Nanobody design against PhnG

A tyrosine on a strand of PhnG, a protein of the phosphonate C-P lyase system in Pseudomonadota, lay at the heart of the site, next to a helix bearing leucines, a lysine and an arginine. The binder was a 122-residue nanobody. All structures and effects on binding came from computation, and none was tested in the laboratory.

Target sequence: MSAANQTTLTASQLARQHWLGVLAKVPAEQLQQQWAALDLTPDYQLIRPPEIGLTMVRARVGGSGQPFNMAEMTITRCAIRLTSGTLGVSYVAGRDKRKALTVALADALLQEDTDQQLQQQLVVPLEASLQAAADARAADASQTKVDFFTLVRGEDE

Starting nanobody: QVQLVETGGGLVQAGGSLRLSCAASGNISSFAEIGWYRQAPGKQRELVAAILIGLGKYYADSVQGRFTISRDNAKNAVYLQMNSLTPEDTAVYFCNADDDDGLFDEPEQPYWGQGTQVTVSS

Here is the predicted structure of the unmutated complex.
Amino acid sequence: MSAANQTTLTASQLARQHWLGVLAKVPAEQLQQQWAALDLTPDYQLIRPPEIGLTMVRARVGGSGQPFNMAEMTITRCAIRLTSGTLGVSYVAGRDKRKALTVALADALLQEDTDQQLQQQLVVPLEASLQAAADARAADASQTKVDFFTLVRGEDE
Amino acid sequence: QVQLVETGGGLVQAGGSLRLSCAASGNISSFAEIGWYRQAPGKQRELVAAILIGLGKYYADSVQGRFTISRDNAKNAVYLQMNSLTPEDTAVYFCNADDDDGLFDEPEQPYWGQGTQVTVSS
């Protein structure tokens, strides 16, 4: 992506980029729990029903050599239009059609979220959950370092 | 088995309104999808509107903004409010339920009512 494309994004486009990233990354079960708690009943048309497809990922042995493997990554896409006319889209890893539809609906509703209520009730908690999971992984790695260092010292004593 | 019974059809002038009701003998809240289809003479049955559990309601383009689907779990019923009717809306309207958990996949055990006639005169 060229730097010019990124420097031309509006604040609303950057916010959309952000919530699409959060919604795509969160585990499906957690997304569905948070979504269900909001008891939303949007009215919409399906522009693109959830569709499972493949994209190609190439890898190189050792990072320097010829591509050895062609990896296929499953993706699911969805597009909806709310009765207001707002288009919501999703592009999520895996084959979870319900997650793809949920993300597309959330995307459309977030674009209409002028008082930021949906941002606060859906995106913020899910982002916090992603951060907590990342912090837990970092803490586990730090715990492992401490345990290794302690074990080496205990052996000397 | 679940039985679905449609009521509320009839004859109405263009620009008028009707409200269709679908009463279910089983627990309607357990279906993954429940909604309305219609079939005009000589045409294939087509989707009108549906409720997806937990994911709102979707509508055919031809009825968007004119029709509203709703559900009343306490009465175990689904409704279709039809406003601004035109002669092109003339059809037999069928209630449909599907307990298949796969969204937009081919239904495993669809249930259909017998239908109710809606006729819109010009």

Numbering ran sequentially along each chain rather than by an antibody scheme. Every swap was made in the nanobody's current lead, initially the starting sequence.

1. The first trial combined p.Leu55Ile and p.Lys57Gly in CDR2 with p.Asp105Ser in CDR3. Leu55 had rested against target Arg98, Leu101, Thr102 and Leu105, its backbone hydrogen-bonding to Tyr44. Lys57 had paired backbones with target Pro42 and Tyr44, while Asp105 had no lasting contact. Owing to these swaps, the predicted complex weakened greatly. No reliable pose emerged. Altered branching at 55 or added flexibility at 57 may have unsettled the loop.

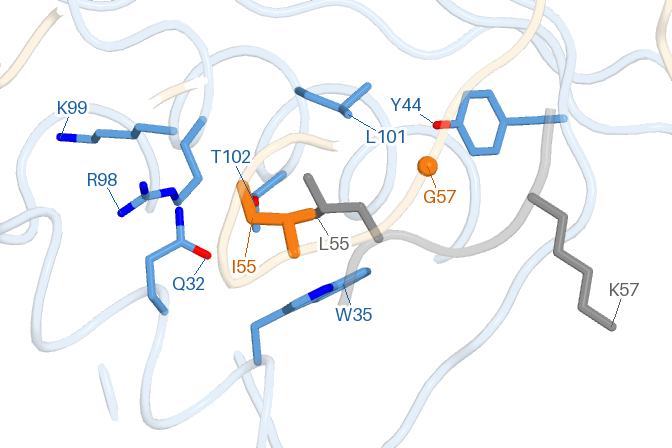
Swaps p.Leu55Ile and p.Lys57Gly near target Tyr44, Arg98 and Leu101, with old side chains gray, new ones orange and target residues blue. Only one of the repeated predictions is pictured each time, with dashes for its possible hydrogen bonds; the text follows the consensus of the predictions, so the two can differ.

2. The swap p.Ala32Asn changed a CDR1 residue with no steady target contact. Judged against the current lead, the variant's predicted hold was looser. Asn32 only grazed target Arg98, while binder Tyr59 lost its hydrogen bond to target Asp43 and binder Gln64 left target Gln45. The larger side chain may have shifted the nanobody slightly.

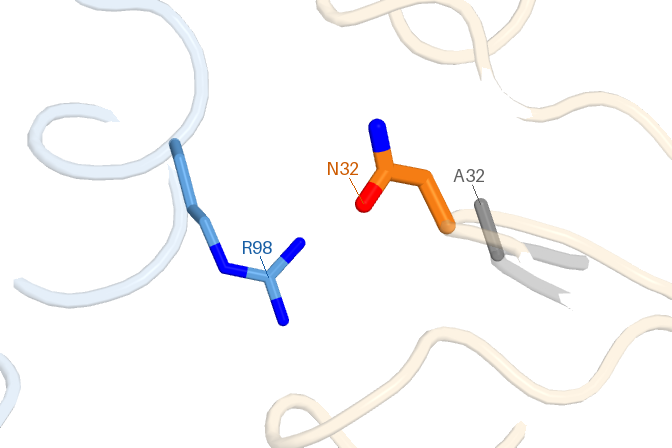
Swap p.Ala32Asn with target Arg98.

3. This trial joined p.Leu52Phe, p.Leu55Phe and p.Tyr59Asp in CDR2. Leu52 had brushed target Tyr44 and Leu101, Leu55 had lain against the helix, and Tyr59 had bonded to target Asp43 and the Tyr44 backbone. With these introduced, predicted affinity fell sharply. The nanobody could not be placed with confidence. The rings may have crowded the helix, or Asp59 may have repelled target Asp43.

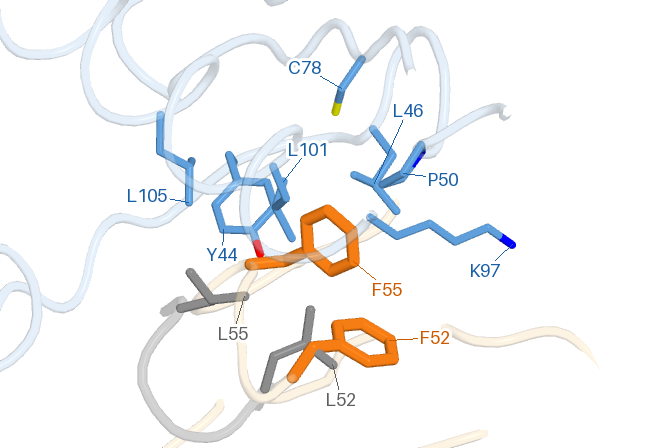
Swaps p.Leu55Phe and p.Leu52Phe, laid onto the earlier pose, near target Tyr44, Leu101 and Leu105.

4. Next came p.Tyr58Asn and p.Tyr59Glu in CDR2, with p.Leu103Pro in CDR3. Tyr58 had covered target Tyr44 and Leu46, Tyr59 had lain on target Asp43, and Leu103 had skimmed target Lys97 and Leu101. When these were introduced, the modeled complex was far weaker. Its arrangement was uncertain. Losing both aromatic rings plausibly stripped packing from the target strand, though the proline could also have contributed.

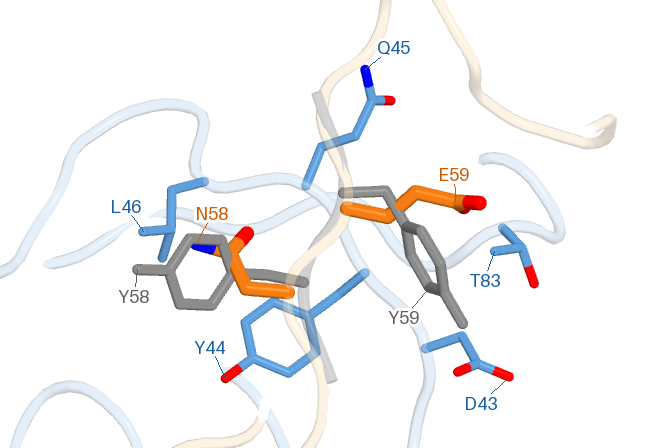
Swaps p.Tyr59Glu and p.Tyr58Asn, laid onto the earlier pose, near target Asp43, Tyr44 and Leu46.

5. The swap p.Gly54Asn altered a CDR2 residue whose backbone had hydrogen-bonded to target Trp35. Our model suggested that it severely hindered recognition of the target. No dependable pose remained to explain why. One possibility was that a short polar amide suited this spot poorly.

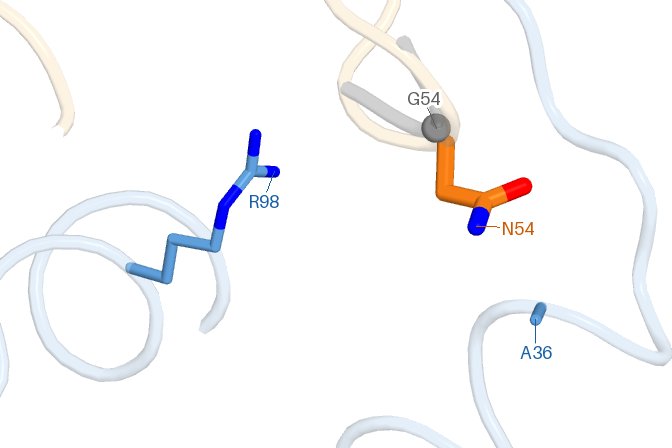
Swap p.Gly54Asn with target Ala36 and Arg98.

6. This trial grouped p.Ile53Asp and p.Leu55Val in CDR2 with p.Leu103Tyr in CDR3. The Ile53 backbone had bonded to target Arg98, Leu55 had nestled against the helix, and Leu103 had made only glancing contacts. Owing to the three swaps, the predicted complex weakened drastically. It had no well-defined geometry. Valine may have been too short to reach the target's leucines, but its effect was not isolated.

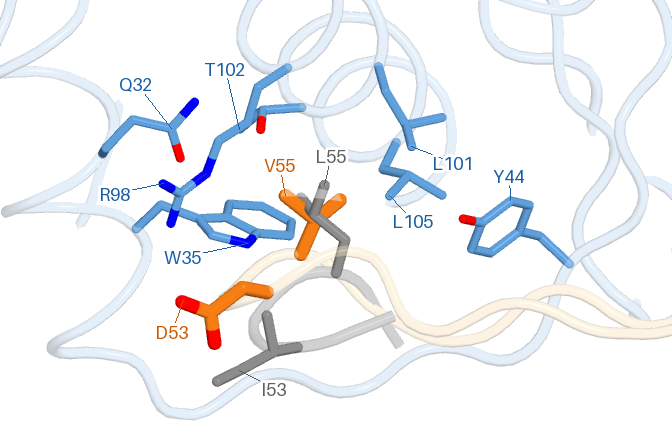
Swaps p.Leu55Val and p.Ile53Asp near target Arg98, Leu101 and Leu105.

7. The swap p.Ile53Glu was tried alone, where isoleucine had offered a backbone hydrogen bond to target Arg98. Judged against the current lead, the variant's predicted hold was firmer, and it became the new lead. Glu53 kept that bond and added no salt bridge, so the contacts left the gain unexplained. A long polar side chain may simply have suited a partly exposed position.

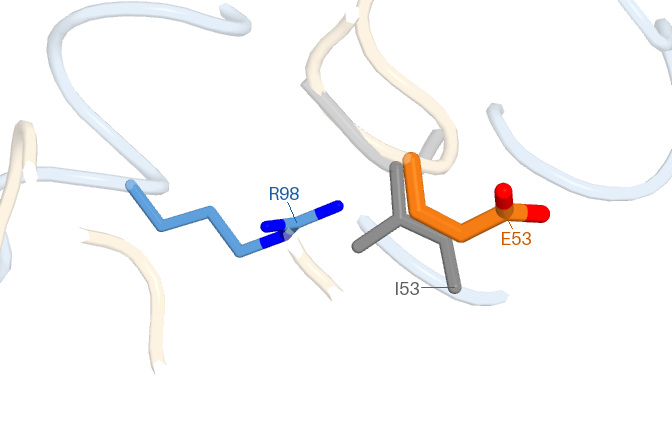
Swap p.Ile53Glu with target Arg98.

8. Here p.Glu53Lys and p.Gly54Asn in CDR2 accompanied p.Gln109Pro in CDR3. The backbones of Glu53 and Gly54 had bonded to target Arg98 and Trp35 respectively, and Gln109 had no regular partner. With these introduced, predicted affinity fell steeply. No credible pose was found. Asn54 had been as damaging alone, so little could be inferred about the other swaps.

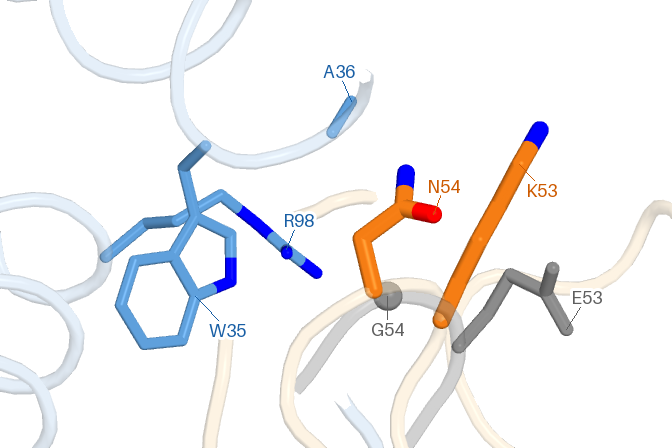
Swaps p.Gly54Asn and p.Glu53Lys near target Trp35, Ala36 and Arg98.

9. This trial combined p.Leu52Trp and p.Gly56Ala in CDR2 with p.Phe104Asn in CDR3. Leu52 had grazed target Tyr44 and Leu101, and Gly56 had skirted target Leu40, Thr41, Pro42 and Tyr44. Phe104 had leaned on target Pro50, Lys97, Arg98 and Leu101. When these were introduced, the modeled complex was much weaker. Docking was unresolved. Added bulk in CDR2 and lost hydrophobic cover from CDR3 were both plausible causes.

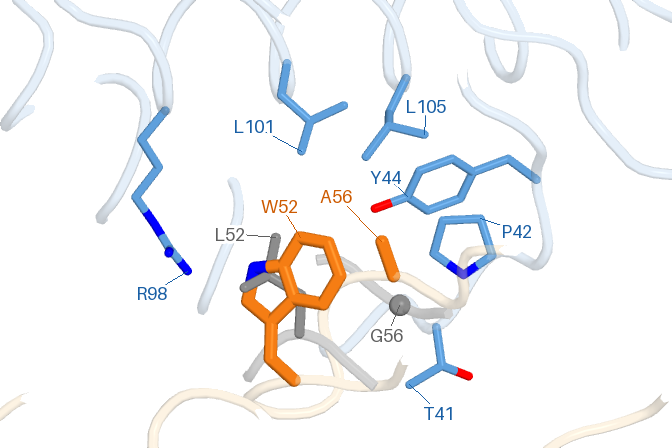
Swaps p.Leu52Trp and p.Gly56Ala, laid onto the earlier pose, near target Pro42, Tyr44 and Leu101.

10. The swaps p.Leu52Phe, p.Lys57Tyr and p.Tyr59Ile all lay in CDR2. Leu52 had touched the target lightly, while Lys57 and Tyr59 had paired with its backbone around Tyr44, and Tyr59 had rested on target Asp43. Our model suggested that the set strongly hindered recognition. It gave no trustworthy pose. Backbone bonds need no particular side chain, so the new shapes may have prevented a close approach.

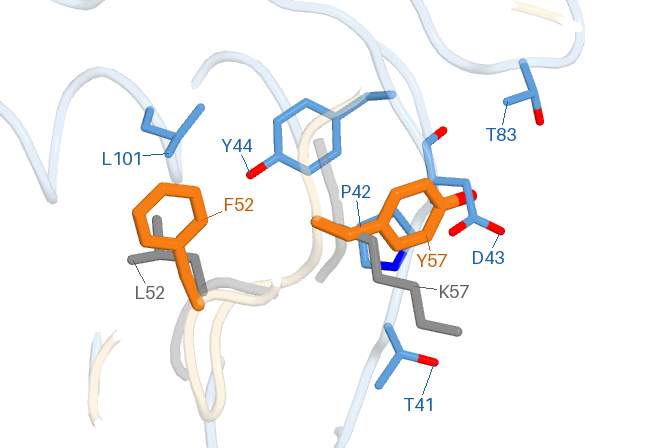
Swaps p.Leu52Phe and p.Lys57Tyr, laid onto the earlier pose, near target Pro42, Asp43 and Tyr44.

11. The swap p.Lys57Arg kept the positive charge on a residue that had bonded to target Pro42 and Tyr44 through its backbone alone. Owing to this swap, the predicted complex strengthened, and the variant became the current lead. Arg57 retained the pairing and added a salt bridge to target Asp43. Its longer reach and broad guanidinium group probably engaged the carboxylate better than lysine had.

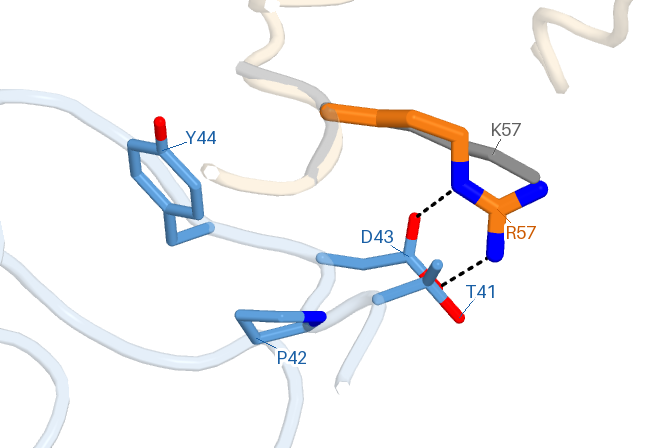
Swap p.Lys57Arg with target Pro42, Asp43 and Tyr44.

12. This trial joined p.Glu53Arg in CDR2 with p.Gly102Asn and p.Glu108Lys in CDR3. Glu53 had bonded through its backbone to target Arg98, and the other two had no persistent contacts. Judged against the current lead, the variant's predicted hold was firmer, and all three swaps were carried forward. Arg53 kept the bond, while Asn102 and Lys108 stayed clear of the target. Binder Leu55 lost contact with target Trp35, and binder Phe104 with target Leu101. The contacts did not account for the gain, and no single swap could be credited.

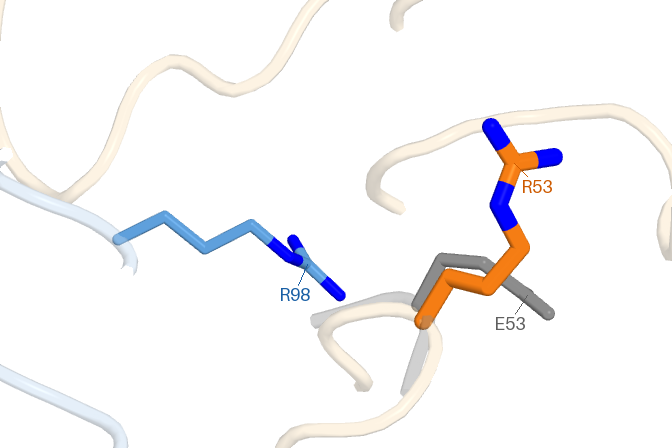
Swap p.Glu53Arg with target Arg98.

13. The swap p.Leu103Arg replaced a CDR3 leucine that by then lay against target Lys97 and Arg98. With it introduced, predicted affinity fell. Arg103 found no stable partner, perhaps repelled by those positive residues, and binder Phe104 left target Leu46. New contacts from binder Leu55, Asp101 and Asn102 to target Trp35, Arg98 and the Lys97 backbone, respectively, apparently did not compensate.

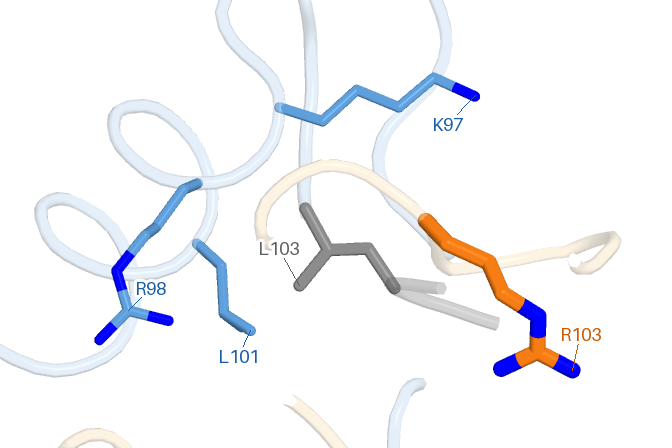
Swap p.Leu103Arg with target Lys97, Arg98 and Leu101.

14. The swap p.Gly54Phe placed a ring on the CDR2 residue whose backbone had bonded to target Trp35. When it was introduced, the modeled complex was about as tight as before, and the current lead stayed. Phe54 kept the bond and settled against target Ala36, while binder Phe104 regained target Leu101. Size alone therefore seemed unlikely to explain the earlier asparagine result.

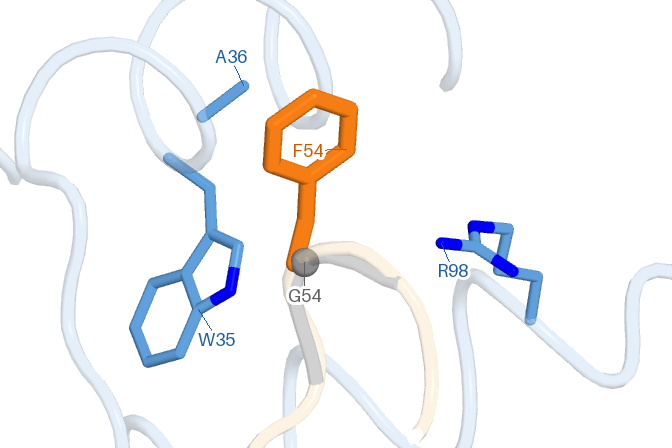
Swap p.Gly54Phe with target Trp35, Ala36 and Arg98.

15. This trial grouped p.Arg53Lys, p.Leu55Phe and p.Arg57Lys in CDR2. Arg53 had bonded to target Arg98, Leu55 had fitted against the helix, and Arg57 had formed the salt bridge to target Asp43. Our model suggested that these swaps greatly hindered recognition. No convincing pose was obtained. Earlier leads had docked with Lys57, which cast more suspicion on Phe55 or Lys53.

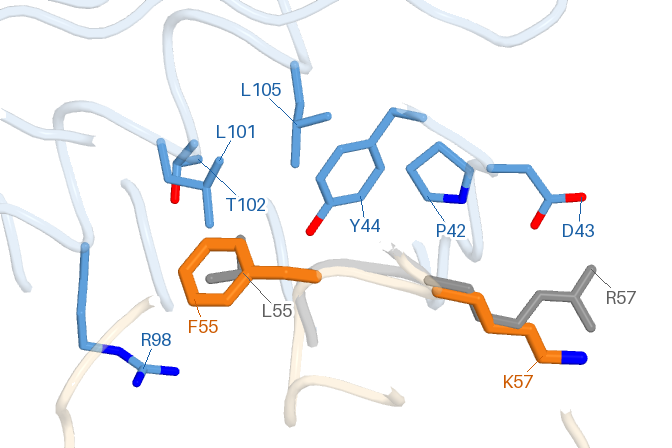
Swaps p.Leu55Phe and p.Arg57Lys near target Asp43, Tyr44 and Leu101.

16. The swap p.Gly56Ala added a methyl group where CDR2 had passed close to target Leu40, Thr41, Pro42 and Tyr44. Owing to this swap alone, the predicted complex weakened severely. The binding position became indeterminate. The loop probably needed glycine's small size or backbone freedom, which could also have explained trial 9.

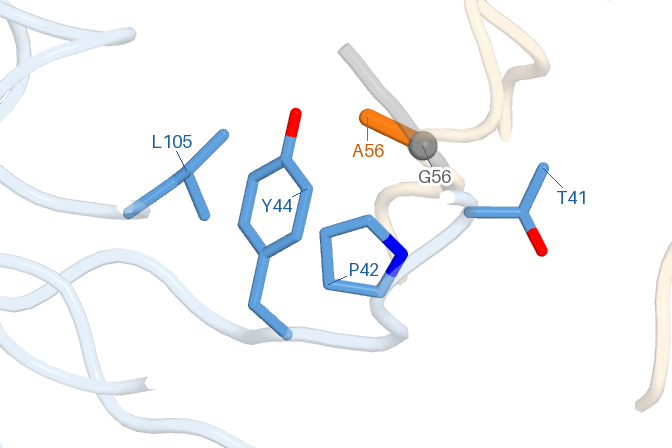
Swap p.Gly56Ala, laid onto the earlier pose, near target Thr41, Pro42 and Tyr44.

The best design came from trial 12 and differed from the start by p.Ile53Arg, p.Lys57Arg, p.Gly102Asn and p.Glu108Lys. It was predicted to bind far better than the starting nanobody, with a confidently modeled interface.

Final nanobody: QVQLVETGGGLVQAGGSLRLSCAASGNISSFAEIGWYRQAPGKQRELVAAILRGLGRYYADSVQGRFTISRDNAKNAVYLQMNSLTPEDTAVYFCNADDDDNLFDEPKQPYWGQGTQVTVSS

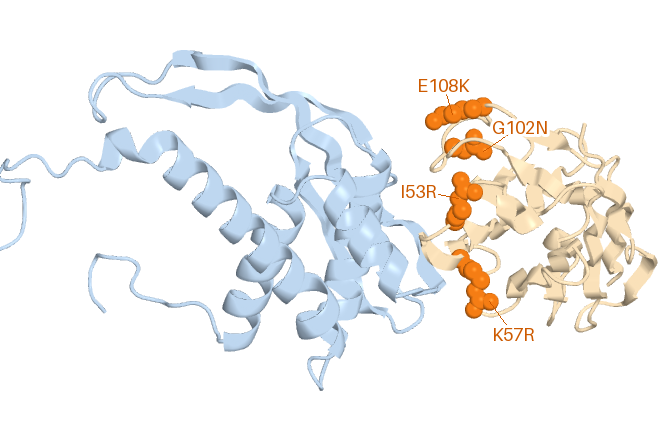
The final complex, with the target pale blue, the binder pale orange and side chains differing from the start as orange spheres.

Overall, the predictions favored a CDR2 that paired backbones with the target around Tyr44 and set a leucine at 55 against target Leu101, Thr102 and Leu105. They favored glycine at binder 56, arginine at 57 for target Asp43, and tyrosines at 58 and 59 along the strand. Support for Leu55 and the tyrosines rested on contacts and combined swaps only. Binder 53 bonded through its backbone and accepted long side chains of either charge, while 54 accepted glycine or phenylalanine.

In CDR3, the favored design placed hydrophobic Leu103 against target Lys97 and Arg98, and Phe104 on target Leu46 and Pro50. Binder Asp101 and Asp105 formed salt bridges to target Arg98 and Lys97 respectively, and framework Asp61 and Gln64 met target Gln45. The predictions argued against asparagine at binder 32 or 54, alanine at 56 and arginine at 103, and more tentatively against aromatic bulk at 52 or 55 and acidic residues at 59.